Scientist: What surface does the binder cover on this DUF1024 family protein from Staphylococcaceae?
The target sequence is MAYEYESKLYANSVVHSMTGNVFIETGETKEIKEVYRKAKAFDELVELCPQKDEIPSDEFFDEMERIIKEDE
The antibody Fv starts as VH: EVQLVESGGGVVQPGGSLRLSCVASGFTFSDYDMNWVRQAPGKGLEWVAFVKYDGSKKYYAESVRGRFTISRDDSKNTVFLQMDSLRPEDTAIYYCAKLEKLEVGFYPSVVLLHWGQGTLVTVSS VL: QSALTQPASVSGSPGQSITISCTGTSSDNARFSDISWYRQHPGEAPKAIIFDVSNRLSGISNRFSGSKFGNTASLTISGLQAEDEADYYCAARGFSRRWLFGGGTKVTVL

The two are predicted to dock like this:
């Protein structure tokens, strides 16, 4: 569950360019993204562990690799 | 502009085989993962199979594993579903669907955004 | 047997609001952050209407809203209209690139 402040932290980390009416990502945005990526990867691994007897082992290891490296 | 057109459905007896095709247009086919989803008459949606954009990974619903084979031919912009050892419970409309990644916030989210019209498979004596 | 539980039917009168629930099992909890909703009119293919719990797809009326609380996602249709009469499916991503669909909810406009 719950990363309650993820959207707020994203919004606070970007800057608004009035000329282009766009949001520009900053170094803070990039760091926060990486921290949340790792946190969500850990949550997914926690959910995956009990599935070791429910799915074929080659799929289990493929899923571990996907989670650790990146979402796709 | 994205279009997916399924074909190859028909009526077969139990134990028979069919090969479904889904021809894609309006996007760079070789960049996208593809899925088959089916719907039995009067019933809900059931995911059937997945093939990764480069063909390296294929996953199946347990109900079809060992009987169905998904494949892709990027030179023809086509995804296939080879269905062997067909059973009455495989009777359904079969849709192909394109996974789309949409960005809101930190990470893209995924959705089955583009669907074909479906092709009907009937397995009956 | 669907992996996600939805009511079989929901009905409402024109102008009313209705809510469709979608409840996952405990084994689906980590995946419940990427919920999408699909509408299917009779004889047509499903159409995506909401992704990532609450984001409307292009061209979808703001009468449709999504939310999630715990292990239950909800689709709310306000200002119910005759064209909203359809089947509605929630979906989540399972492990190994799988899609898990709810059993579907038939919405009837009285």
């Amino acid at each position: 569950m719950a990363y309650e402040y993820e959207s707020k932290l994203y919004a606070n980390s970007v800057v608004h360019s009035m000329t282009g009416n766009v949001f520009i990502e900053t170094g803070e945005t990039k760091e926060i993204k990486e921290v949340y990526r790792k946190a969500k990867a850990f949550d997914e691994l926690v959910e995956l562990c009990p599935q070791k007897d429910e799915i074929p082992s080659d799929e289990f290891f493929d899923e571990m690799e996907r989670i650790i490296k990146e979402d796709e | 502009e994205v279009q997916l057109v399924e074909s190859g459905g028909g009526v077969v007896q139990p134990g028979g085989s069919l090969r479904l095709s889904c021809v894609a247009s309006g996007f760079t086919f070789s960049d996208y993962d593809m899925n088959w989803v089916r719907q039995a008459p009067g019933k809900g949606l059931e995911w059937v199979a997945f093939v990764k954009y480069d063909g390296s990974k294929k996953y199946y619903a347990e109900s079809v594993r060992g009987r169905f084979t998904i494949s892709r031919d990027d030179s023809k912009n086509t995804v296939f579903l080879q269905m062997d050892s067909l059973r009455p419970e495989d009777t359904a409309i079969y849709y192909c669907a394109k996974l789309e990644k949409l960005e809101v916030g930190f990470y893209p989210s995924v959705v089955l955004l583009h669907w074909g019209q479906g092709t009907l498979v009937t397995v009956s004596s | 047997q669907s992996a996600l539980t939805q009511p079989a039917s929901v009905s409402g009168s024109p102008g009313q609001s209705i809510t469709i629930s979608c409840t996952g099992t405990s084994s689906d909890n980590a995946r419940f952050s990427d919920i999408s909703w699909y509408r299917q009119h009779p004889g047509e293919a499903p159409k995506a209407i909401i992704f990532d719990v609450s984001n409307r797809l292009s061209g979808i009326s703001n009468r449709f809203s999504g939310s999630k609380f715990g292990n239950t996602a909800s689709l709310t249709i306000s200002g119910l209209q005759a064209e909203d009469e359809a089947d509605y499916y929630c979906a989540a991503r399972g492990f190994s690139r799988r899609w898990l669909f709810g059993g579907g909810t038939k919405v009837t406009v009285l």

Colleague: A mostly helical surface, rich in acidic residues, with some basic and hydrophobic ones, plus the C-terminal tail. All structures and binding effects here are computed predictions, not measurements. H: and L: mark the binder's heavy and light chains, each numbered sequentially, and target residues have no prefix. Each variant is compared with the template, the best design so far.

Scientist: What does L:R97→K do in CDR-L3?

Colleague: It comes out behind in the prediction, so arginine stays. Arginine lies against R66, despite their shared charge, and forms a salt bridge with E72. The lysine variant cannot be placed reliably, so the cause is unclear.

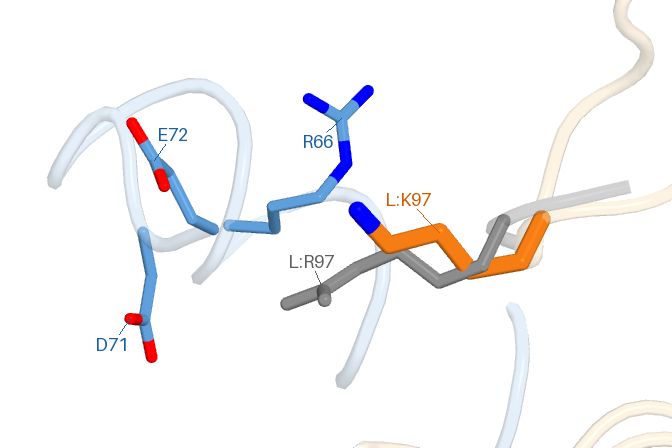
L:R97→K near R66, D71 and E72, with the old side chain gray, the new one orange and target residues blue. Each close-up shows one of several predicted models, with close polar atoms joined by dashes; some don't hold up in repeat predictions, and the text doesn't count them.

Scientist: And H:Y107→L, in CDR-H3?

Colleague: This comes out ahead and becomes the template. Tyrosine touches Y36, R37 and K40 and hydrogen-bonds to the backbone of K33 and R37. Leucine keeps only the packing against R37 and K40, so the contacts don't explain the predicted gain.

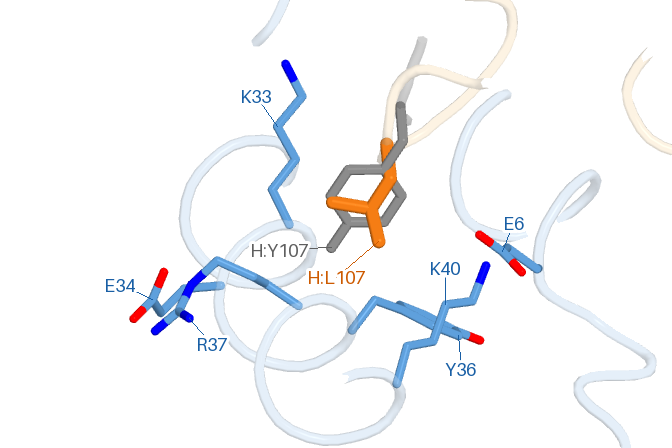
H:Y107→L near K33, Y36, R37 and K40.

Scientist: What about its neighbour, H:P108→Y?

Colleague: The prediction puts it ahead, and it joins the template. Proline has no consistent contact, whereas tyrosine rests against E70 and E72. H:K101 also gains a hydrogen bond to the E70 backbone, though H:R65 loses its salt bridge with E59. The ring probably helps by giving the tail a surface to lie on.

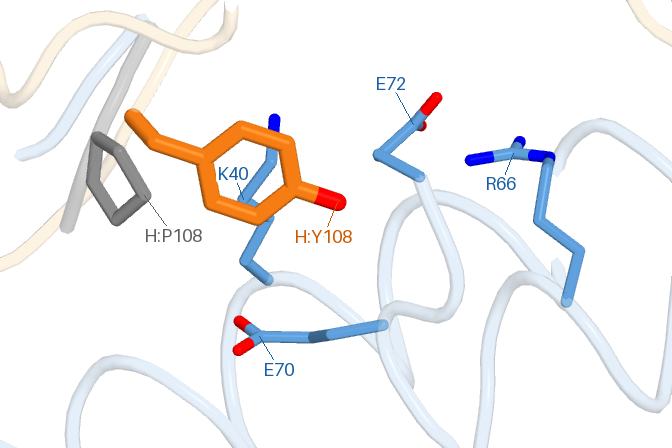
H:P108→Y near E70 and E72.

Scientist: How does H:G105→I fare in the same loop?

Colleague: Far behind in the prediction, so glycine remains. Glycine only grazes Y10, and isoleucine yields no trustworthy pose. The loop may need glycine's small size or backbone freedom.

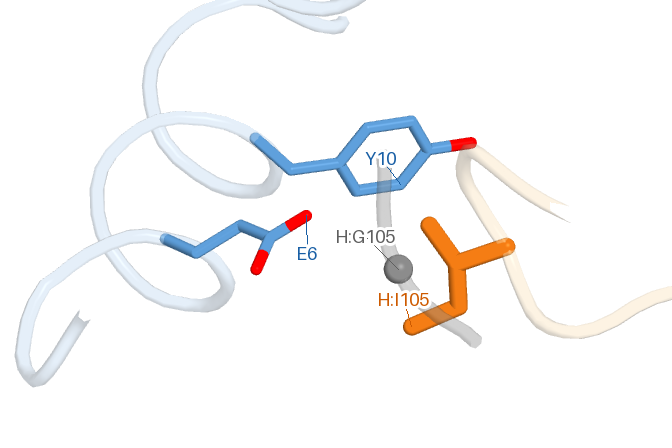
H:G105→I near E6 and Y10.

Scientist: What happens with L:S96→R in CDR-L3?

Colleague: It falls behind in the prediction and is dropped. Arginine trades serine's hydrogen bond to E59 for a salt bridge, reaches I55 and keeps the backbone hydrogen bond to E63. That looks favorable, but H:L107 loses contact with E6 and H:K101 with the E70 backbone. Shifts elsewhere may outweigh the new charge pair.

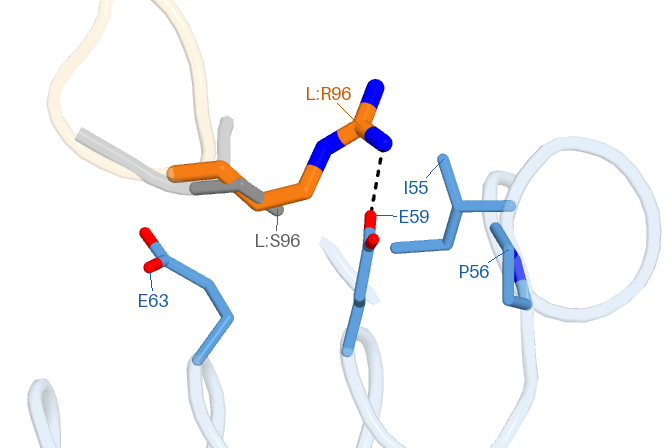
L:S96→R near I55, E59 and E63.

Scientist: And H:Y59→F, in CDR-H2?

Colleague: That variant comes out behind, and tyrosine is kept. Tyrosine leans on E59 and hydrogen-bonds to D62, while phenylalanine hardly reaches either. The hydroxyl seems to anchor the ring on this acidic patch.

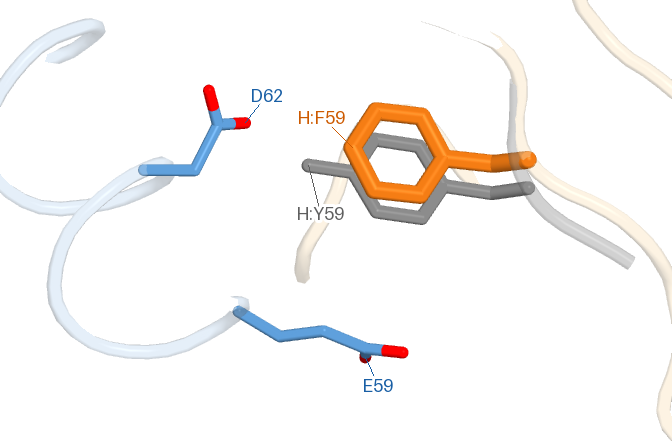
H:Y59→F near E59 and D62.

Scientist: What does L:R31→S do in CDR-L1?

Colleague: The prediction places it behind, leaving the template unchanged. Arginine forms salt bridges with E44, E47 and E63, whereas serine manages a hydrogen bond to E47. Tail contacts also disappear. A long positive side chain probably suits this acidic cluster, even with R66 close by.

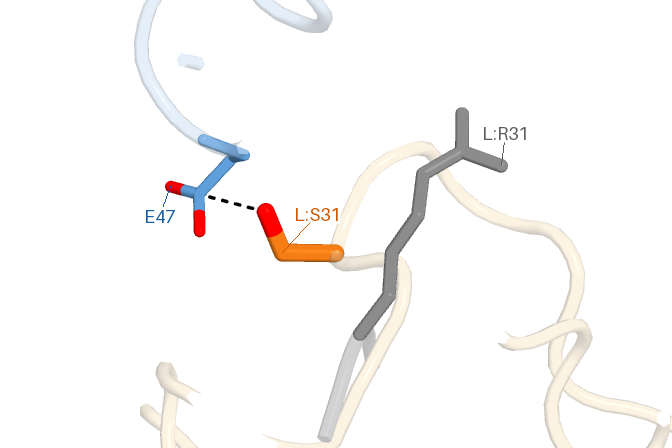
L:R31→S near E47, with the old binder laid onto the new pose.

Scientist: How about H:L99→K in CDR-H3?

Colleague: It comes out ahead in the prediction and is carried forward. Leucine makes no lasting contact, but lysine meets E72 and forms a salt bridge. The unfavorable closeness of H:D33 to E72 also goes, and H:E103 pairs with K33. Better charge matching at the tail is a plausible reason.

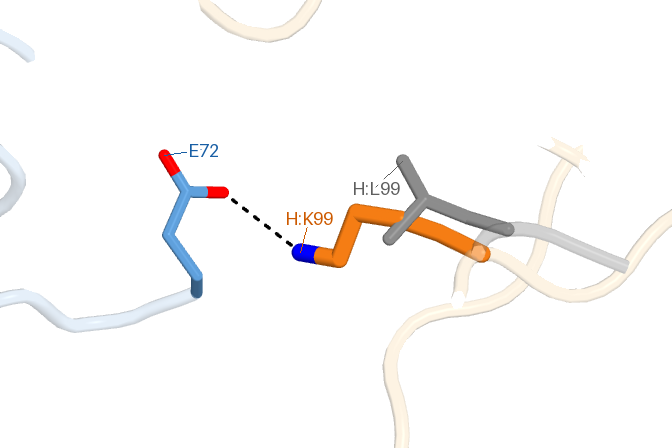
H:L99→K near E72.

Scientist: And H:V110→L, further along that loop?

Colleague: It comes out about level, so valine stays. Both side chains touch E72. H:K99 loses its salt bridge there, while it and H:Y108 gain hydrogen bonds to that residue. These changes may cancel.

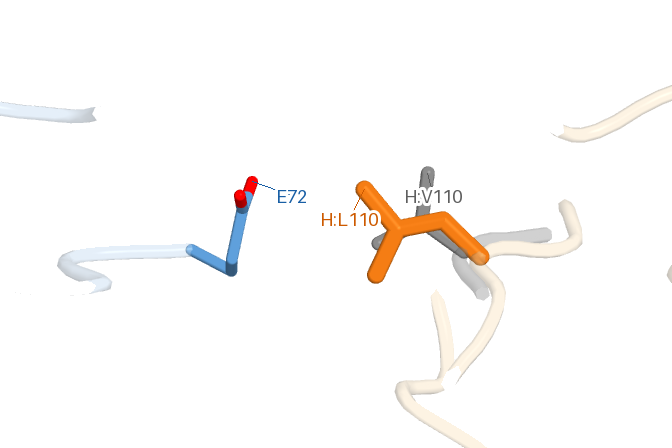
H:V110→L near E72.

Scientist: What about H:F106→L in CDR-H3?

Colleague: This lands far behind in the prediction and is discarded. Phenylalanine nestles among E6, L9, Y10, T29, I32, K33 and Y36, with its backbone hydrogen-bonded to E6 and R37. Leucine loses L9, T29 and the bond to R37. It probably underfills a largely hydrophobic pocket.

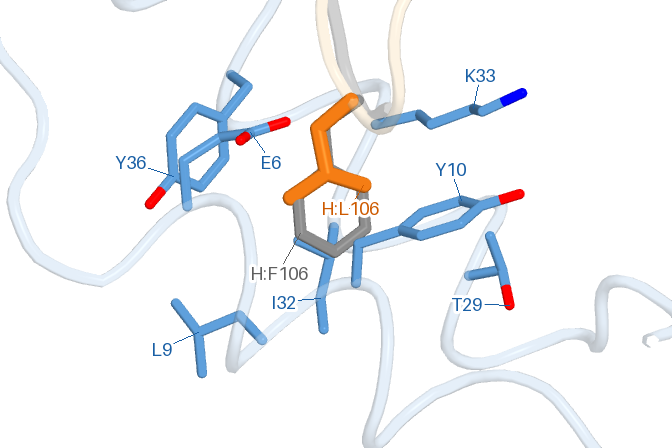
H:F106→L among E6, L9, Y10, T29, I32, K33 and Y36.

Scientist: How does H:L107→W compare?

Colleague: The prediction has it roughly even, and the template keeps leucine. In this template, leucine contacts Y3, Y36 and K40, and its backbone hydrogen-bonds to R37. Tryptophan keeps the packing and adds E6, but loses that bond. There is apparently room for a large ring, without a net benefit.

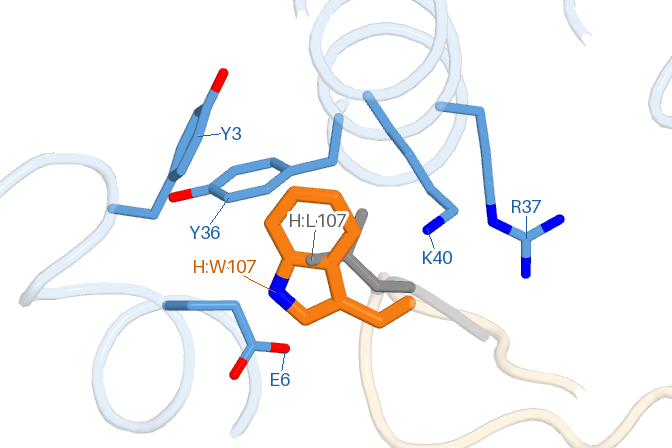
H:L107→W near Y3, E6, Y36, R37 and K40.

Scientist: And H:L107→F?

Colleague: It comes out far behind, so leucine stays. Phenylalanine touches the same residues as tryptophan and likewise lacks the bond to R37. H:F106 also loses its backbone bond to R37, which may matter, but the ring's own contacts don't explain the predicted gap.

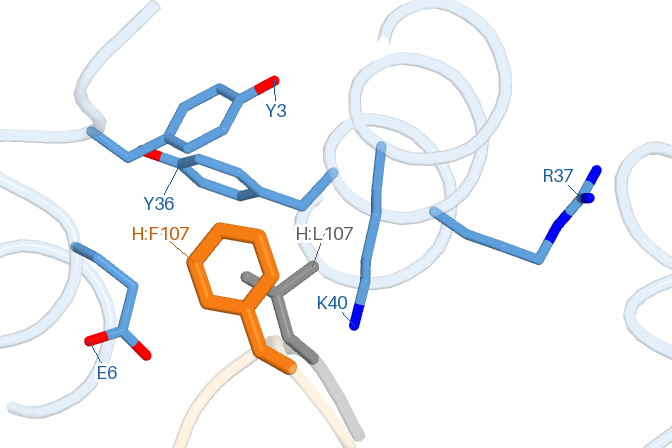
H:L107→F near Y3, E6, Y36, R37 and K40.

Scientist: What does L:R31→K do?

Colleague: It comes out about level in the prediction, and arginine is retained. Arginine now pairs only with E63 and sits near R66. Lysine does the same and also touches E47. Together with the serine variant, this suggests that charge and reach matter more than which basic residue supplies them.

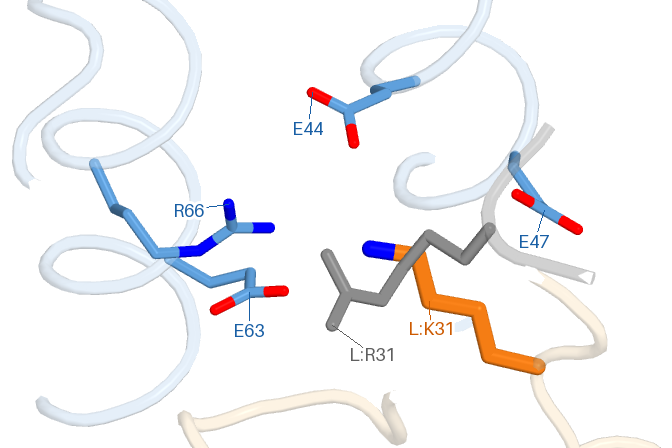
L:R31→K near E47, E63 and R66, with the old binder laid onto the new pose.

Scientist: What about H:K101→E in CDR-H3?

Colleague: The prediction puts it far behind, and lysine remains. Lysine forms a salt bridge with E70 and touches E72, though it lies near the positive R37. Glutamate loses the bridge and sets a negative charge beside E72. Repulsion from the tail likely outweighs any relief near R37.

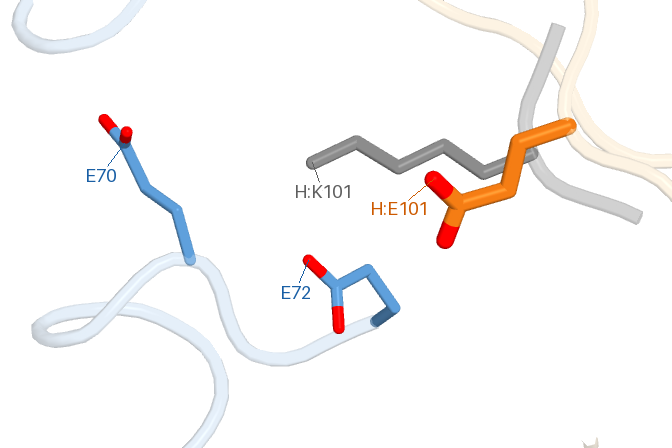
H:K101→E near E70 and E72.

Scientist: How does H:L107→N fare?

Colleague: Behind in the prediction, so it is not kept. Asparagine touches only K40, giving up Y3, Y36 and the bond to R37, and H:F106 loses its backbone bonds to E6 and R37. Leucine's nonpolar surface probably helps seat the loop, although phenylalanine shows that hydrophobicity is not enough.

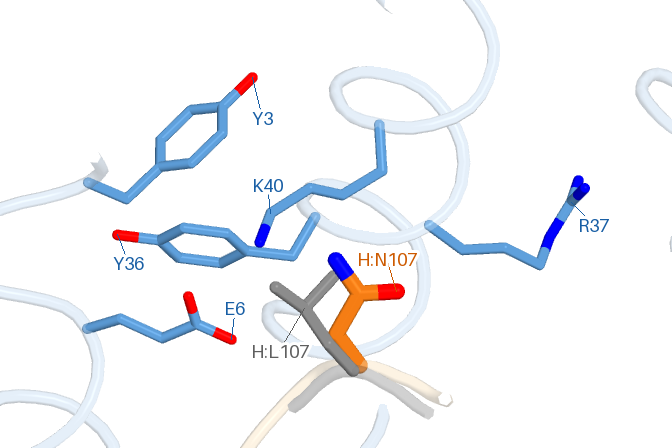
H:L107→N near Y3, Y36, R37 and K40.

Scientist: And H:F106→Y?

Colleague: That variant comes out far behind, and phenylalanine stays. Tyrosine hydrogen-bonds to E6 and still touches Y10 and K33, but loses L9, T29, I32 and Y36. H:K101 also loses its bridge to E70. The pocket seems to need a full ring while accommodating a hydroxyl poorly.

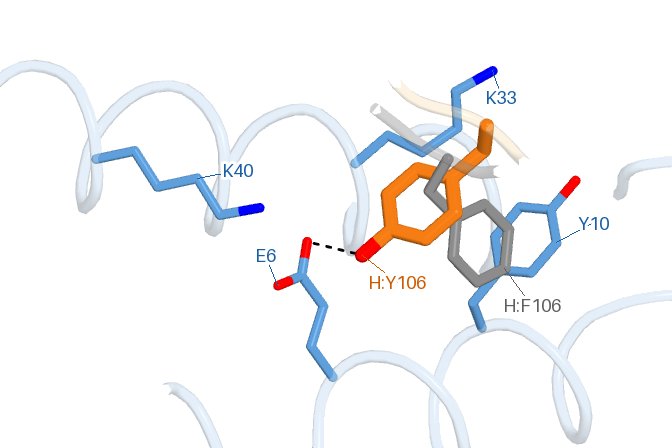
H:F106→Y near E6, Y10 and K33, with the old binder laid onto the new pose.

Scientist: What happens with L:R93→A in CDR-L3?

Colleague: It comes out behind in the prediction and is set aside. Arginine forms a salt bridge with E72, while alanine makes no regular contact. That bridge appears to be worth the cost of sitting near R66.

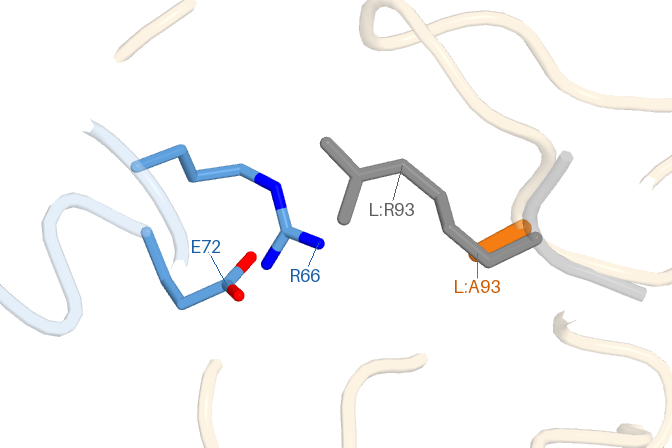
L:R93→A near R66 and E72.

Scientist: Which design is best overall?

Colleague: The template carrying H:Y107→L, H:P108→Y and H:L99→K. It comes out far ahead of the start in the prediction, with moderate confidence in its modelled interface.
Its sequence is VH: EVQLVESGGGVVQPGGSLRLSCVASGFTFSDYDMNWVRQAPGKGLEWVAFVKYDGSKKYYAESVRGRFTISRDDSKNTVFLQMDSLRPEDTAIYYCAKKEKLEVGFLYSVVLLHWGQGTLVTVSS VL: QSALTQPASVSGSPGQSITISCTGTSSDNARFSDISWYRQHPGEAPKAIIFDVSNRLSGISNRFSGSKFGNTASLTISGLQAEDEADYYCAARGFSRRWLFGGGTKVTVL

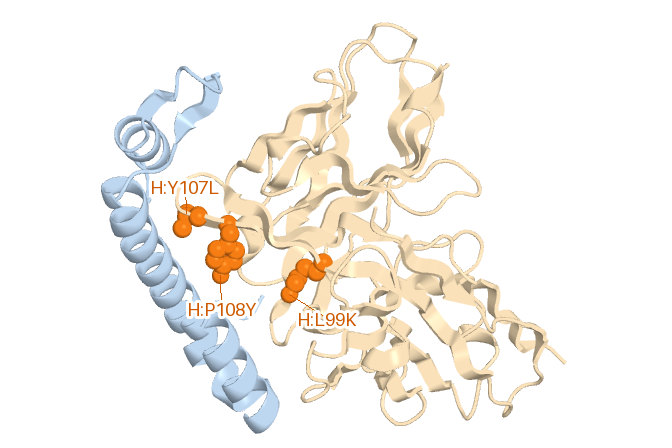
The final complex, with the target pale blue, the binder pale orange and side chains that differ from the start as orange spheres.

Scientist: So what does this target want from a binder?

Colleague: The predictions favor phenylalanine at H:106, in the pocket lined by L9, Y10, I32 and Y36, flanked by glycine at H:105 and leucine at H:107, where tryptophan does about as well. For the acidic tail, they favor lysines at H:99 and H:101, arginines at L:93 and L:97, and tyrosine at H:108. Along the acidic helices, they favor a long basic side chain at L:31, serine at L:96 and tyrosine's hydroxyl at H:59.

They argue against negative charge beside the tail, leucine or tyrosine in the pocket, isoleucine at H:105, and phenylalanine, asparagine or the original tyrosine at H:107. Nor does extra positive charge help everywhere, as arginine at L:96 gains a salt bridge and still comes out behind.